Mutating a minibinder against a Pseudomonas RimI-like acetylase

The target is the ribosomal protein S18 acetylase RimI-like enzyme from Pseudomonas.

Target sequence: MSSNSLIVRPATSADASAIASVQVLSWQQAYAGLIPDQYLGALQRSISRREAFWCESIAAGRTHLSLVCVNQQVIGFIAIGPCRDEGVSAGEMGEVTALYLLPGYWRTGAGRALWAAGLRRLVEQGYRQAMLWVLSENVRARRFYDQAGWLPEPDSERSLLIGGASLREIRYRSPMLSSMPGR

Starting binder sequence: MLTKEQIYQKAYNGRPLLFLDRVDILARNGLSEEEIIRKLAEETGKVTEQEVRDLFNQIREYLSKEFGLPKHP

In silico complex, binder last:
């Protein structure tokens, strides 16, 4: 599969339905066996609520999304914005708040293309560094962030309750974004 | 009284969709609002029943104010 079939572009509010669908499908695949099946199954009913969330967030300018598409179909997205964590300078610290791909598109270069777009957007917004939270057991995502030069913060691990299940997540911090090689 | 954003940060790591999705599941399983409040305070272990009740009230106030929608059972 060649990278020439992948189109990366900014999202608009008109993309909210596709974004919501990708998010639900990615969660159902990524968290099977970690989150209760009743919760994962119920996510399909939440698509309208998720669509409204993304539509409003994009329209308000609080989050910036880039999409990756194949044959006009949205197959993944990355979302960035100001860091949401307490005790952090929101003007200087950004956050990658979502990075999702449909399962059939892993190892196609789509993830790297979205990542590059997200990093460019973080720099354009003026952030000096960025953070993200990832499930501690998500080995694939952590390997991706490790290879991208981001570092886990060793004392950041915390619990997260999803659908009644207690999971662990850990925060990663980027190097100074101005010192990173041009994508 | 904590704002809804502060309560989300305290119990849901800043992720309101986790709260909303869980409320939907519990309601569809037949729990009343008071039963949901008790369940969420217990299962999170990070907010009191009163804080969860405040969150519900703030959400209803926000929806009524911003969208003119009636409250939903």
């Amino acid at each position: 599969m060649s990278s020439n079939s992948l189109i990366v572009r900014p999202a608009t509010s008109a993309d909210a339905s596709a974004i919501a669908s990708v998010q639900v499908l990615s969660w159902q695949q990524a968290y099977a066996g970690l989150i209760p099946d009743q919760y994962l199954g119920a996510l399909q009913r939440s698509i309208s609520r998720r669509e409204a969330f993304w539509c409003e967030s994009i329209a308000a300018g609080r989050t910036h999304l880039s999409l990756v598409c194949v044959n006009q179909q949205v197959i993944g997205f990355i979302a960035i914005g100001p860091c949401r964590d307490e005790g952090v300078s929101a003007g200087e610290m950004g956050e990658v708040t979502a990075l999702y791909l449909l399962p059939g598109y892993w190892r196609t270069g789509a993830g790297r293309a979205l990542w590059a777009a997200g990093l460019r957007r973080l720099v354009e917004q003026g952030y000096r560094q960025a953070m993200l939270w990832v499930l501690s057991e998500n080995v694939r995502a952590r390997r991706f962030y490790d290879q991208a030069g981001w570092l886990p913060e060793p004392d950041s691990e915390r619990s997260l309750l999803i659908g009644g299940a207690s999971l662990r997540e850990i925060r990663y911090r980027s190097p100074m974004l101005s010192s990173m090689p041009g994508r | 009284m904590l704002t809804k954003e502060q309560i989300y940060q305290k119990a849901y790591n800043g992720r309101p969709l986790l709260f909303l999705d869980r409320v939907d599941i519990l309601a569809r399983n037949g729990l009343s609002e008071e039963e949901i409040i008790r369940k969420l305070a217990e299962e999170t272990g990070k907010v009191t029943e009163q804080e969860v009740r405040d969150l519900f009230n703030q959400i209803r106030e926000y929806l009524s104010k911003e969208f003119g929608l009636p409250k939903h059972p």

All structures and binding outcomes described here are computed predictions, with no affinity measurements behind them.

Variant 1. What does p.Gln50Glu do in the binder's fourth helix, where the glutamine has no lasting contact with the target? Prediction: The modelled interaction gets much stronger, and this variant becomes the parent sequence, the design on which further mutations are made. Glu50 has no lasting contact either, but binder Thr44 now rests against target Leu161, and binder Phe67 against target Arg49. The effect may be indirect, since contacts at position 50 do not explain it.

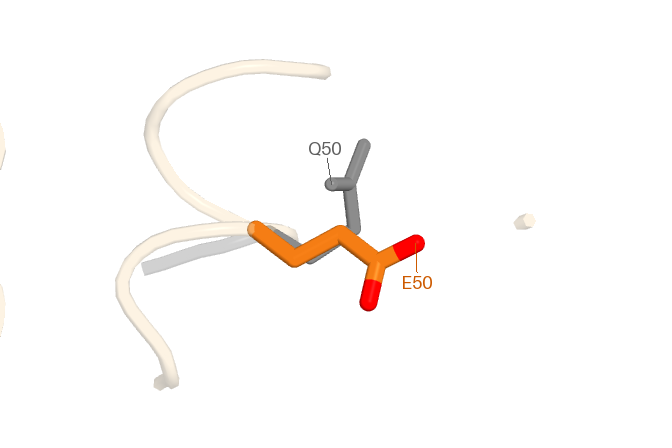
Close-up of p.Gln50Glu, with the old side chain gray and the new one orange; target residues, blue in close-ups, are too distant to appear here. Each close-up shows one of several predicted models, with close polar atoms joined by dashes; only those that persist from model to model count as bonds in the text.

Variant 2. Asn29, in the binder's second helix, only grazes target Gln38. What follows from p.Asn29Leu? Prediction: This is a far poorer predicted binder, and the parent sequence stands. No reliable bound arrangement emerges. Leucine is similar in size to asparagine but lacks its polar amide, which may matter at the edge of the interface, although so faint a contact hardly explains so large a loss.

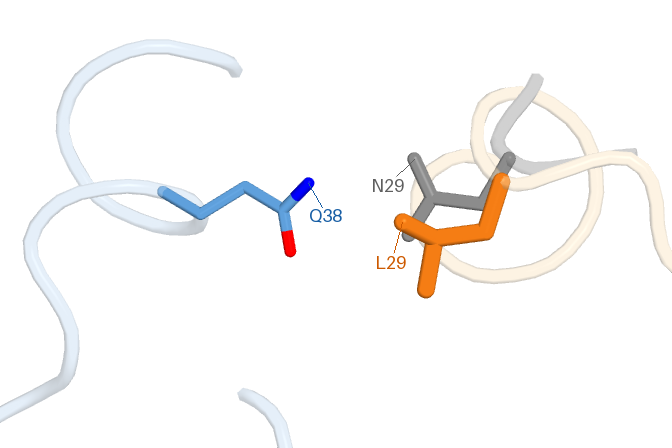
The p.Asn29Leu mutation, overlaid on the parent's pose, beside target Gln38.

Variant 3. Binder Gln9, in the first helix, lightly touches target Arg84 and Glu86, while binder Glu43, in the third, lies against target Leu161. How does p.Gln9Phe/p.Glu43Ile fare? Prediction: The pair is expected to hurt and is not kept. Phe9 meets target Asp85 and Glu86, and Ile43 stays on Leu161. Binder Tyr12 and Gly14 gain contacts, but binder Arg22 leaves target Gly163. A nonpolar ring may be a poor neighbor for two acids, though neither mutation is tested alone.

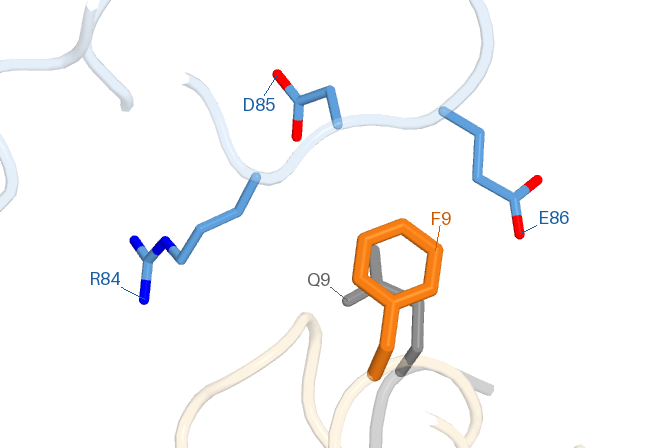
The p.Gln9Phe mutation with target Arg84, Asp85 and Glu86.

Variant 4. Binder Arg15, in a loop, forms a salt bridge with target Glu169. Binder Asp21, in the second helix, pairs with target Arg49 and Arg50 and hydrogen-bonds to Tyr39. What comes of p.Arg15Trp/p.Asp21Tyr? Prediction: Computed affinity is much lower, so both mutations are dropped. The binder cannot be placed on the target with confidence. Two bulky, neutral rings cannot supply the original salt bridges, a likely cause, but the share of each is unknown.

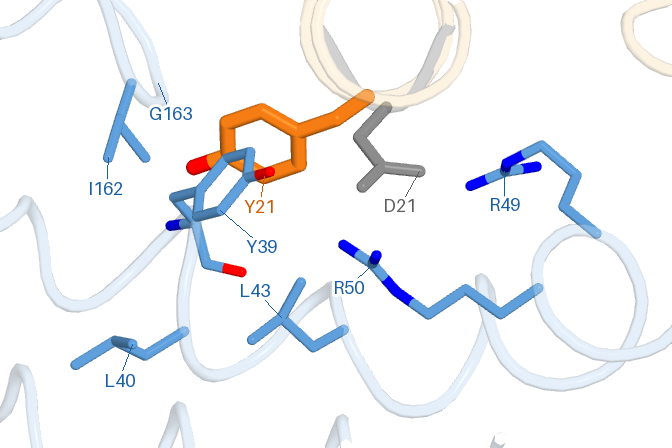
The p.Asp21Tyr mutation, overlaid on the parent's pose, with target residues including Tyr39, Arg49 and Arg50.

Variant 5. What if p.Asn29Glu puts an acid where binder Asn29 brushes target Gln38? Prediction: The modelled interaction gets weaker, and Asn29 stays. Glu29 makes a hydrogen bond to Gln38, while binder Leu18 loses contact with target Trp27. The new bond may not repay that lost packing. With both leucine and glutamate falling short, asparagine perhaps suits the local shape of the binder.

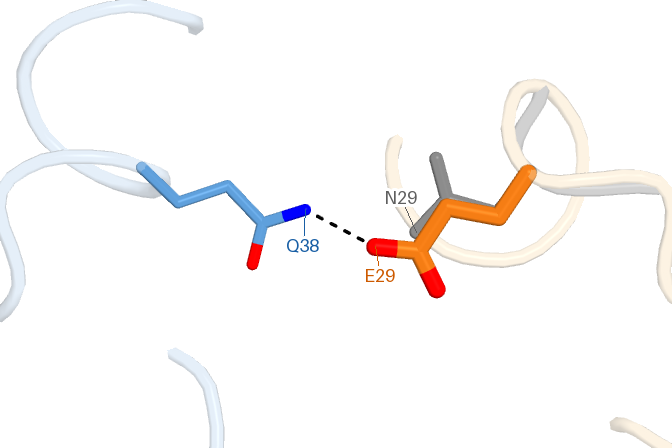
The p.Asn29Glu mutation next to target Gln38.

Variant 6. Binder Arg15 pairs with target Glu169 and touches Leu160, but also sits near the target's positive Arg84 and Arg158. What does reversing its charge with p.Arg15Glu do? Prediction: It is expected to hurt greatly and is set aside. No dependable model of the complex results. An acid might appear to suit the two target arginines, but it would also face Glu169. Together with variant 4, this suggests that the salt bridge outweighs the nearby repulsion.

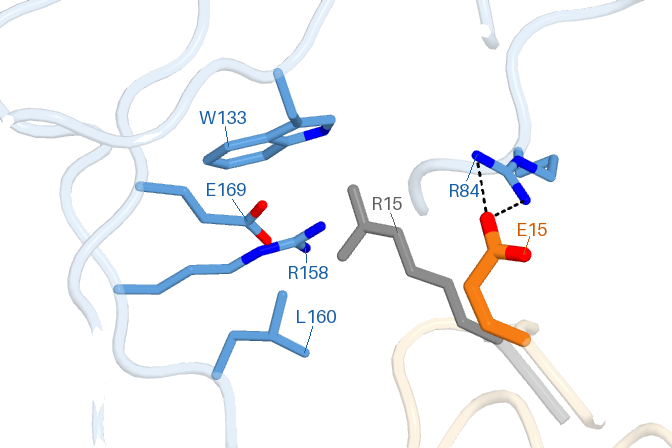
The p.Arg15Glu mutation among target Arg84, Trp133, Arg158, Leu160 and Glu169.

Variant 7. In the binder's second helix, Leu20 leans on target Arg49 and Arg22 on target Gly163. What is the effect of p.Leu20Val/p.Arg22Tyr? Prediction: The variant is a much poorer predicted binder than the parent sequence, which is retained. Val20 scarcely reaches Arg49, and binder Leu17 loses that contact, while Tyr22 covers target Gly163 and Gly164. Valine is shorter and less suited to helices than leucine, so it may loosen the packing, though the tyrosine could also be responsible.

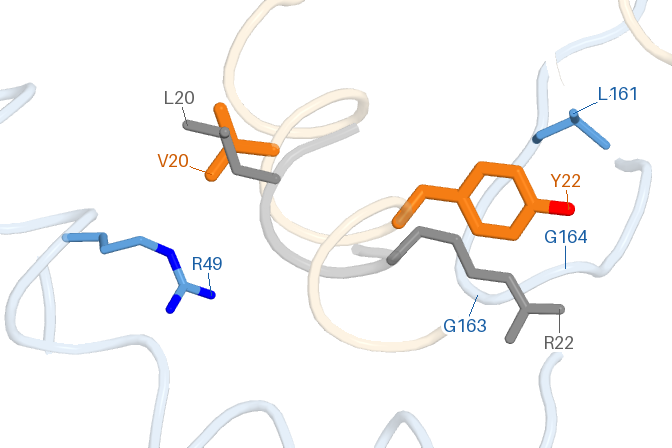
The p.Leu20Val/p.Arg22Tyr pair with target Arg49, Leu161, Gly163 and Gly164.

Variant 8. Binder Asp24, in the second helix, makes salt bridges to target Arg45 and Arg49, and binder Tyr62, in the fourth, also touches Arg49. Where does p.Asp24Gln/p.Tyr62Trp lead? Prediction: The modelled interaction gets far weaker, and neither mutation is carried forward. The binder's placement becomes uncertain. Neutral glutamine probably gives up the attraction to both arginines, and the larger tryptophan may crowd Arg49; these effects cannot be separated here.

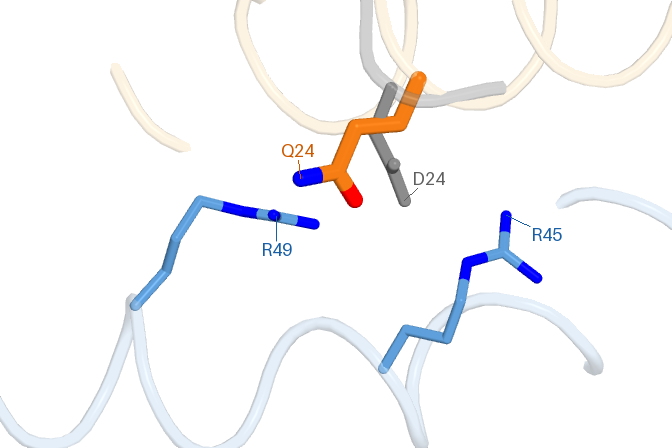
The p.Asp24Gln mutation, superimposed on the parent's pose, with target Arg45 and Arg49.

Variant 9. How does the design respond to p.Glu43Tyr, at the third-helix residue that rests on target Leu161? Prediction: Expected affinity is lower, so Glu43 remains. Tyr43 touches Leu161 and reaches target Gly164, but three other binder contacts disappear: Asn13 with target Leu160, Arg22 with target Gly163, and the hydrogen bond from Lys46 to target Ser159. The Arg22 contact also vanishes in the variant carrying Ile43, so replacing this glutamate may shift how the binder sits along the target strand.

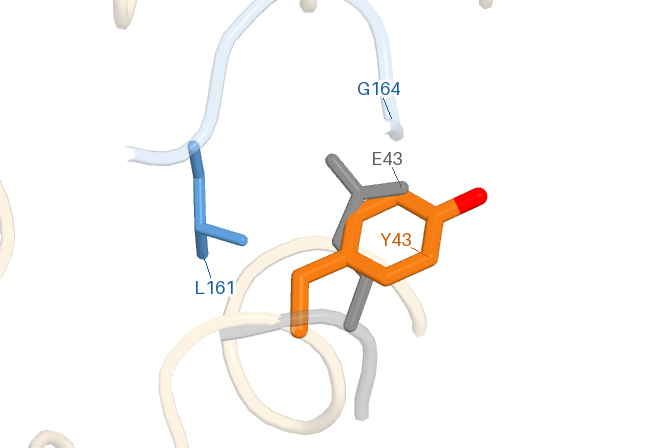
The p.Glu43Tyr mutation beside target Leu161 and Gly164.

Variant 10. The binder's loop residue Asn13 lies against target Arg158 and Leu160 and hydrogen-bonds to Glu169 and the Ser159 backbone. What happens with p.Asn13Asp? Prediction: This mutation is expected to hurt severely and is discarded. No trustworthy binding geometry is found. Aspartate has nearly the shape of asparagine, but its charged side chain cannot donate hydrogen bonds and would probably repel Glu169.

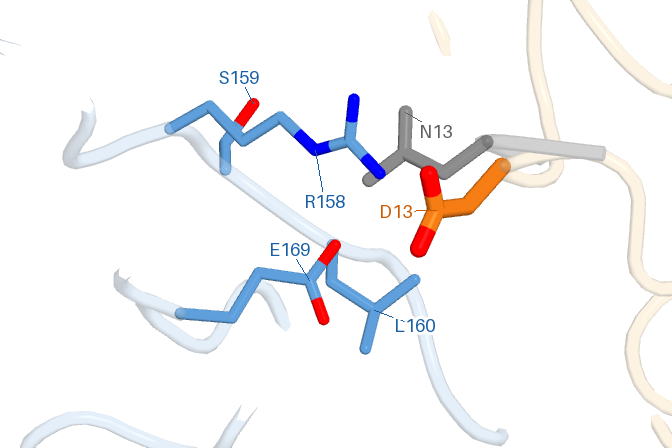
The p.Asn13Asp mutation, overlaid on the parent's pose, with target Arg158, Ser159, Leu160 and Glu169.

Variant 11. On the binder's second helix, Leu17 contacts target Arg49, Arg50 and Phe53, and Arg28 lies against the like-charged target Arg45. What does p.Leu17Phe/p.Arg28His bring? Prediction: It is a better predicted binder and becomes the parent sequence, with Glu50 retained. Phe17 keeps the same three partners and His28 still touches Arg45, although binder Leu18 loses target Trp27. The phenyl ring may suit its aromatic and cationic neighbors, and a mostly neutral histidine should ease charge repulsion. Either or both could account for the gain.

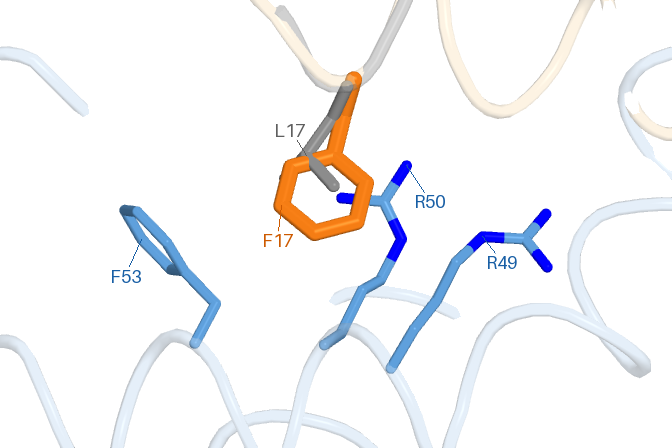
The p.Leu17Phe mutation with target Arg49, Arg50 and Phe53.

Variant 12. Binder Glu43 sits against target Leu161, and binder Glu66, in the fourth helix, just reaches target Arg49. What if p.Glu43Arg/p.Glu66Lys reverses both charges? Prediction: Modelled affinity is far lower, leaving the parent sequence unchanged. The complex has no well-defined arrangement. Adding so much positive charge plausibly works against an arginine-rich target site, though neither mutation can be singled out.

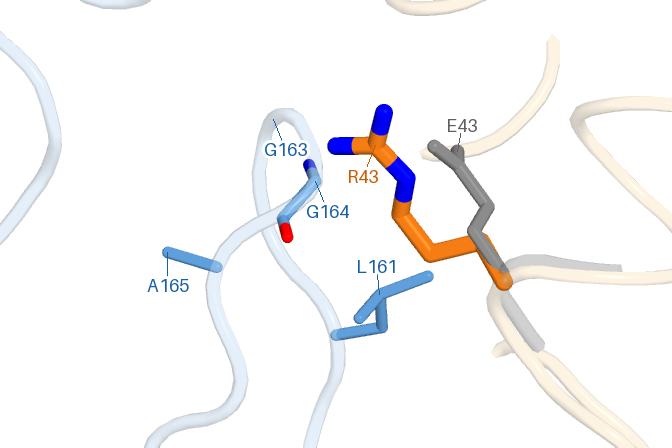
The p.Glu43Arg mutation, superimposed on the parent's pose, near target Leu161, Gly163, Gly164 and Ala165.

Variant 13. Binder His28 contacts target Arg45, and binder Phe67, in the fourth helix, contacts target Arg49. How does p.His28Thr/p.Phe67Tyr compare? Prediction: The modelled interaction weakens, and the pair is not adopted. Thr28 touches and hydrogen-bonds to Arg45, but Tyr67 has no persistent partner. Binder Leu20 gains contact with Arg49, whereas binder Asp24 loses both its packing and its salt bridge there. The disturbance around Arg49 may cost more than the new hydrogen bond provides.

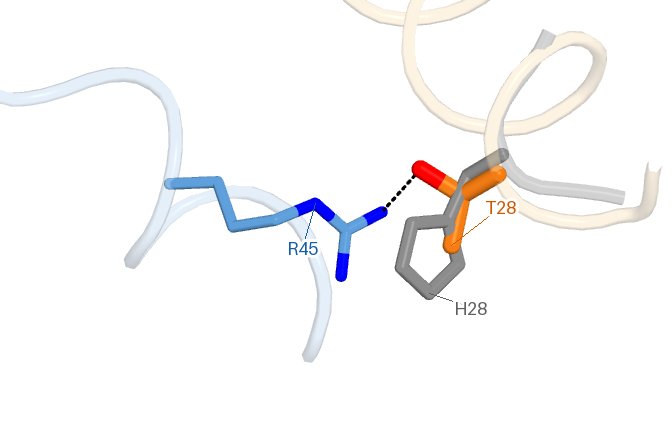
The p.His28Thr mutation next to target Arg45.

Variant 14. What results when p.Asn13Glu replaces the binder amide that hydrogen-bonds to target Ser159 and Glu169? Prediction: The variant is a poorer predicted binder, and Asn13 is kept. Glu13 still touches target Arg158 and Leu160 and adds a salt bridge to Arg158, but both hydrogen bonds go. Binder Arg22 and Ile25 gain contacts with the target's glycine loop, while binder Thr44 leaves target Leu161. Both acids tried here probably suffer from lacking a hydrogen-bond donor, with glutamate's longer reach perhaps softening the loss.

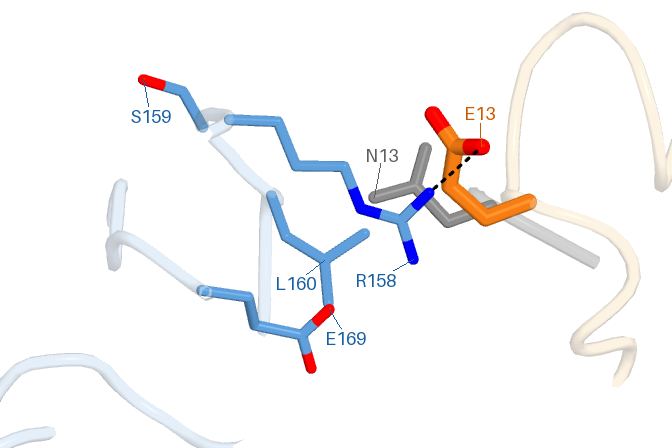
The p.Asn13Glu mutation among target Arg158, Ser159, Leu160 and Glu169.

Variant 15. Binder Arg22 rests on target Gly163, and binder Glu66 skims target Arg49. What is the outcome of p.Arg22Lys/p.Glu66Ala? Prediction: The combination is expected to hurt a great deal and is dropped. Lys22 makes only glancing contact with target Gly163 and Gly164, while Ala66 settles against Arg49. Binder Gly14 and Pro16 gain contacts, but Phe17 loses target Arg49, Thr44 loses target Leu161, and Lys4 approaches the like-charged target Arg62. These scattered changes suggest a less favorable seating, not traceable to one mutation.

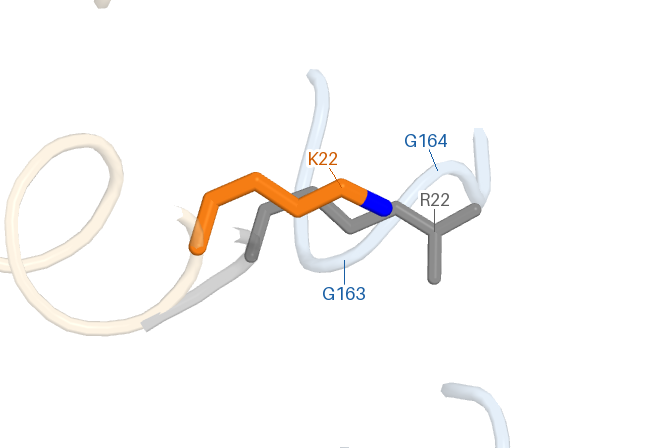
The p.Arg22Lys mutation beside target Gly163 and Gly164.

Variant 16. Binder Leu20 has only slight contact with target Arg49, whereas binder Asp21 engages target Tyr39, Leu43, Arg49 and Arg50. What does p.Leu20Phe/p.Asp21Arg do? Prediction: Computed affinity is much lower, and the parent sequence stays. No convincing bound position emerges. Arg21 would put a positive charge where an acid pairs with two arginines. That likely cause agrees with variant 4, although Asp21 is never mutated alone and Phe20 may contribute.

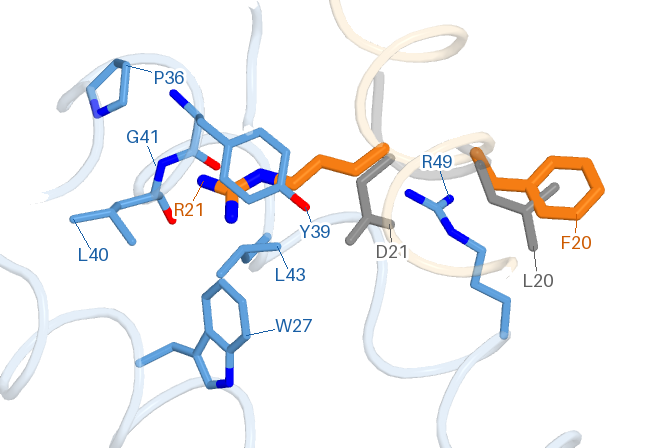
The p.Leu20Phe/p.Asp21Arg pair, overlaid on the parent's pose, with target residues including Trp27, Tyr39, Leu43 and Arg49.

The best design overall is variant 11, which carries p.Leu17Phe/p.Arg28His/p.Gln50Glu and is a far better predicted binder than the starting design.

Final binder sequence: MLTKEQIYQKAYNGRPFLFLDRVDILAHNGLSEEEIIRKLAEETGKVTEEEVRDLFNQIREYLSKEFGLPKHP

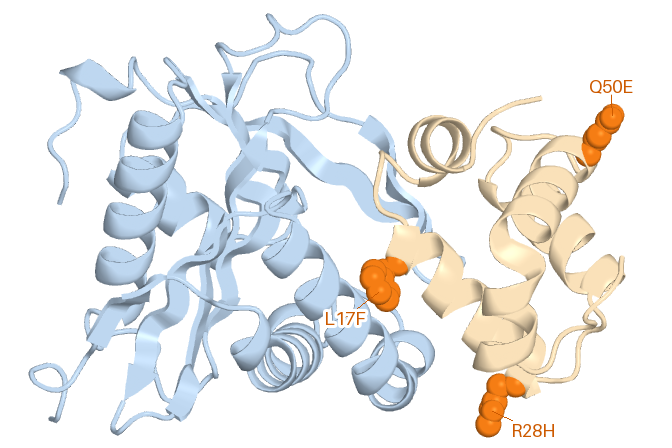
The whole final complex, with the target pale blue, the binder pale orange and the side chains that differ from the start as orange spheres.

What does this target want from a binder? The predictions favor acids at binder positions 21 and 24, facing target Arg45, Arg49 and Arg50. Around them, they favor aromatic Phe17 and mostly neutral His28, supported only as a pair, with Phe67 against target Arg49. In the binder's loop, they favor an amide at position 13 and a positive side chain at 15, both engaging target Glu169. Binder Leu18 and Ile25 supply nonpolar packing, while Arg22, Glu43 and Thr44 cover target Gly163 and Leu161. Binder Glu50 is strongly favored despite having no steady contact.

The predictions argue against adding positive charge toward the target's arginines, placing acids at binder positions 13 or 15, and replacing binder Asn29 or Glu43 with the residues tried. They also disfavor gaining one new hydrogen bond or salt bridge at the expense of established contacts.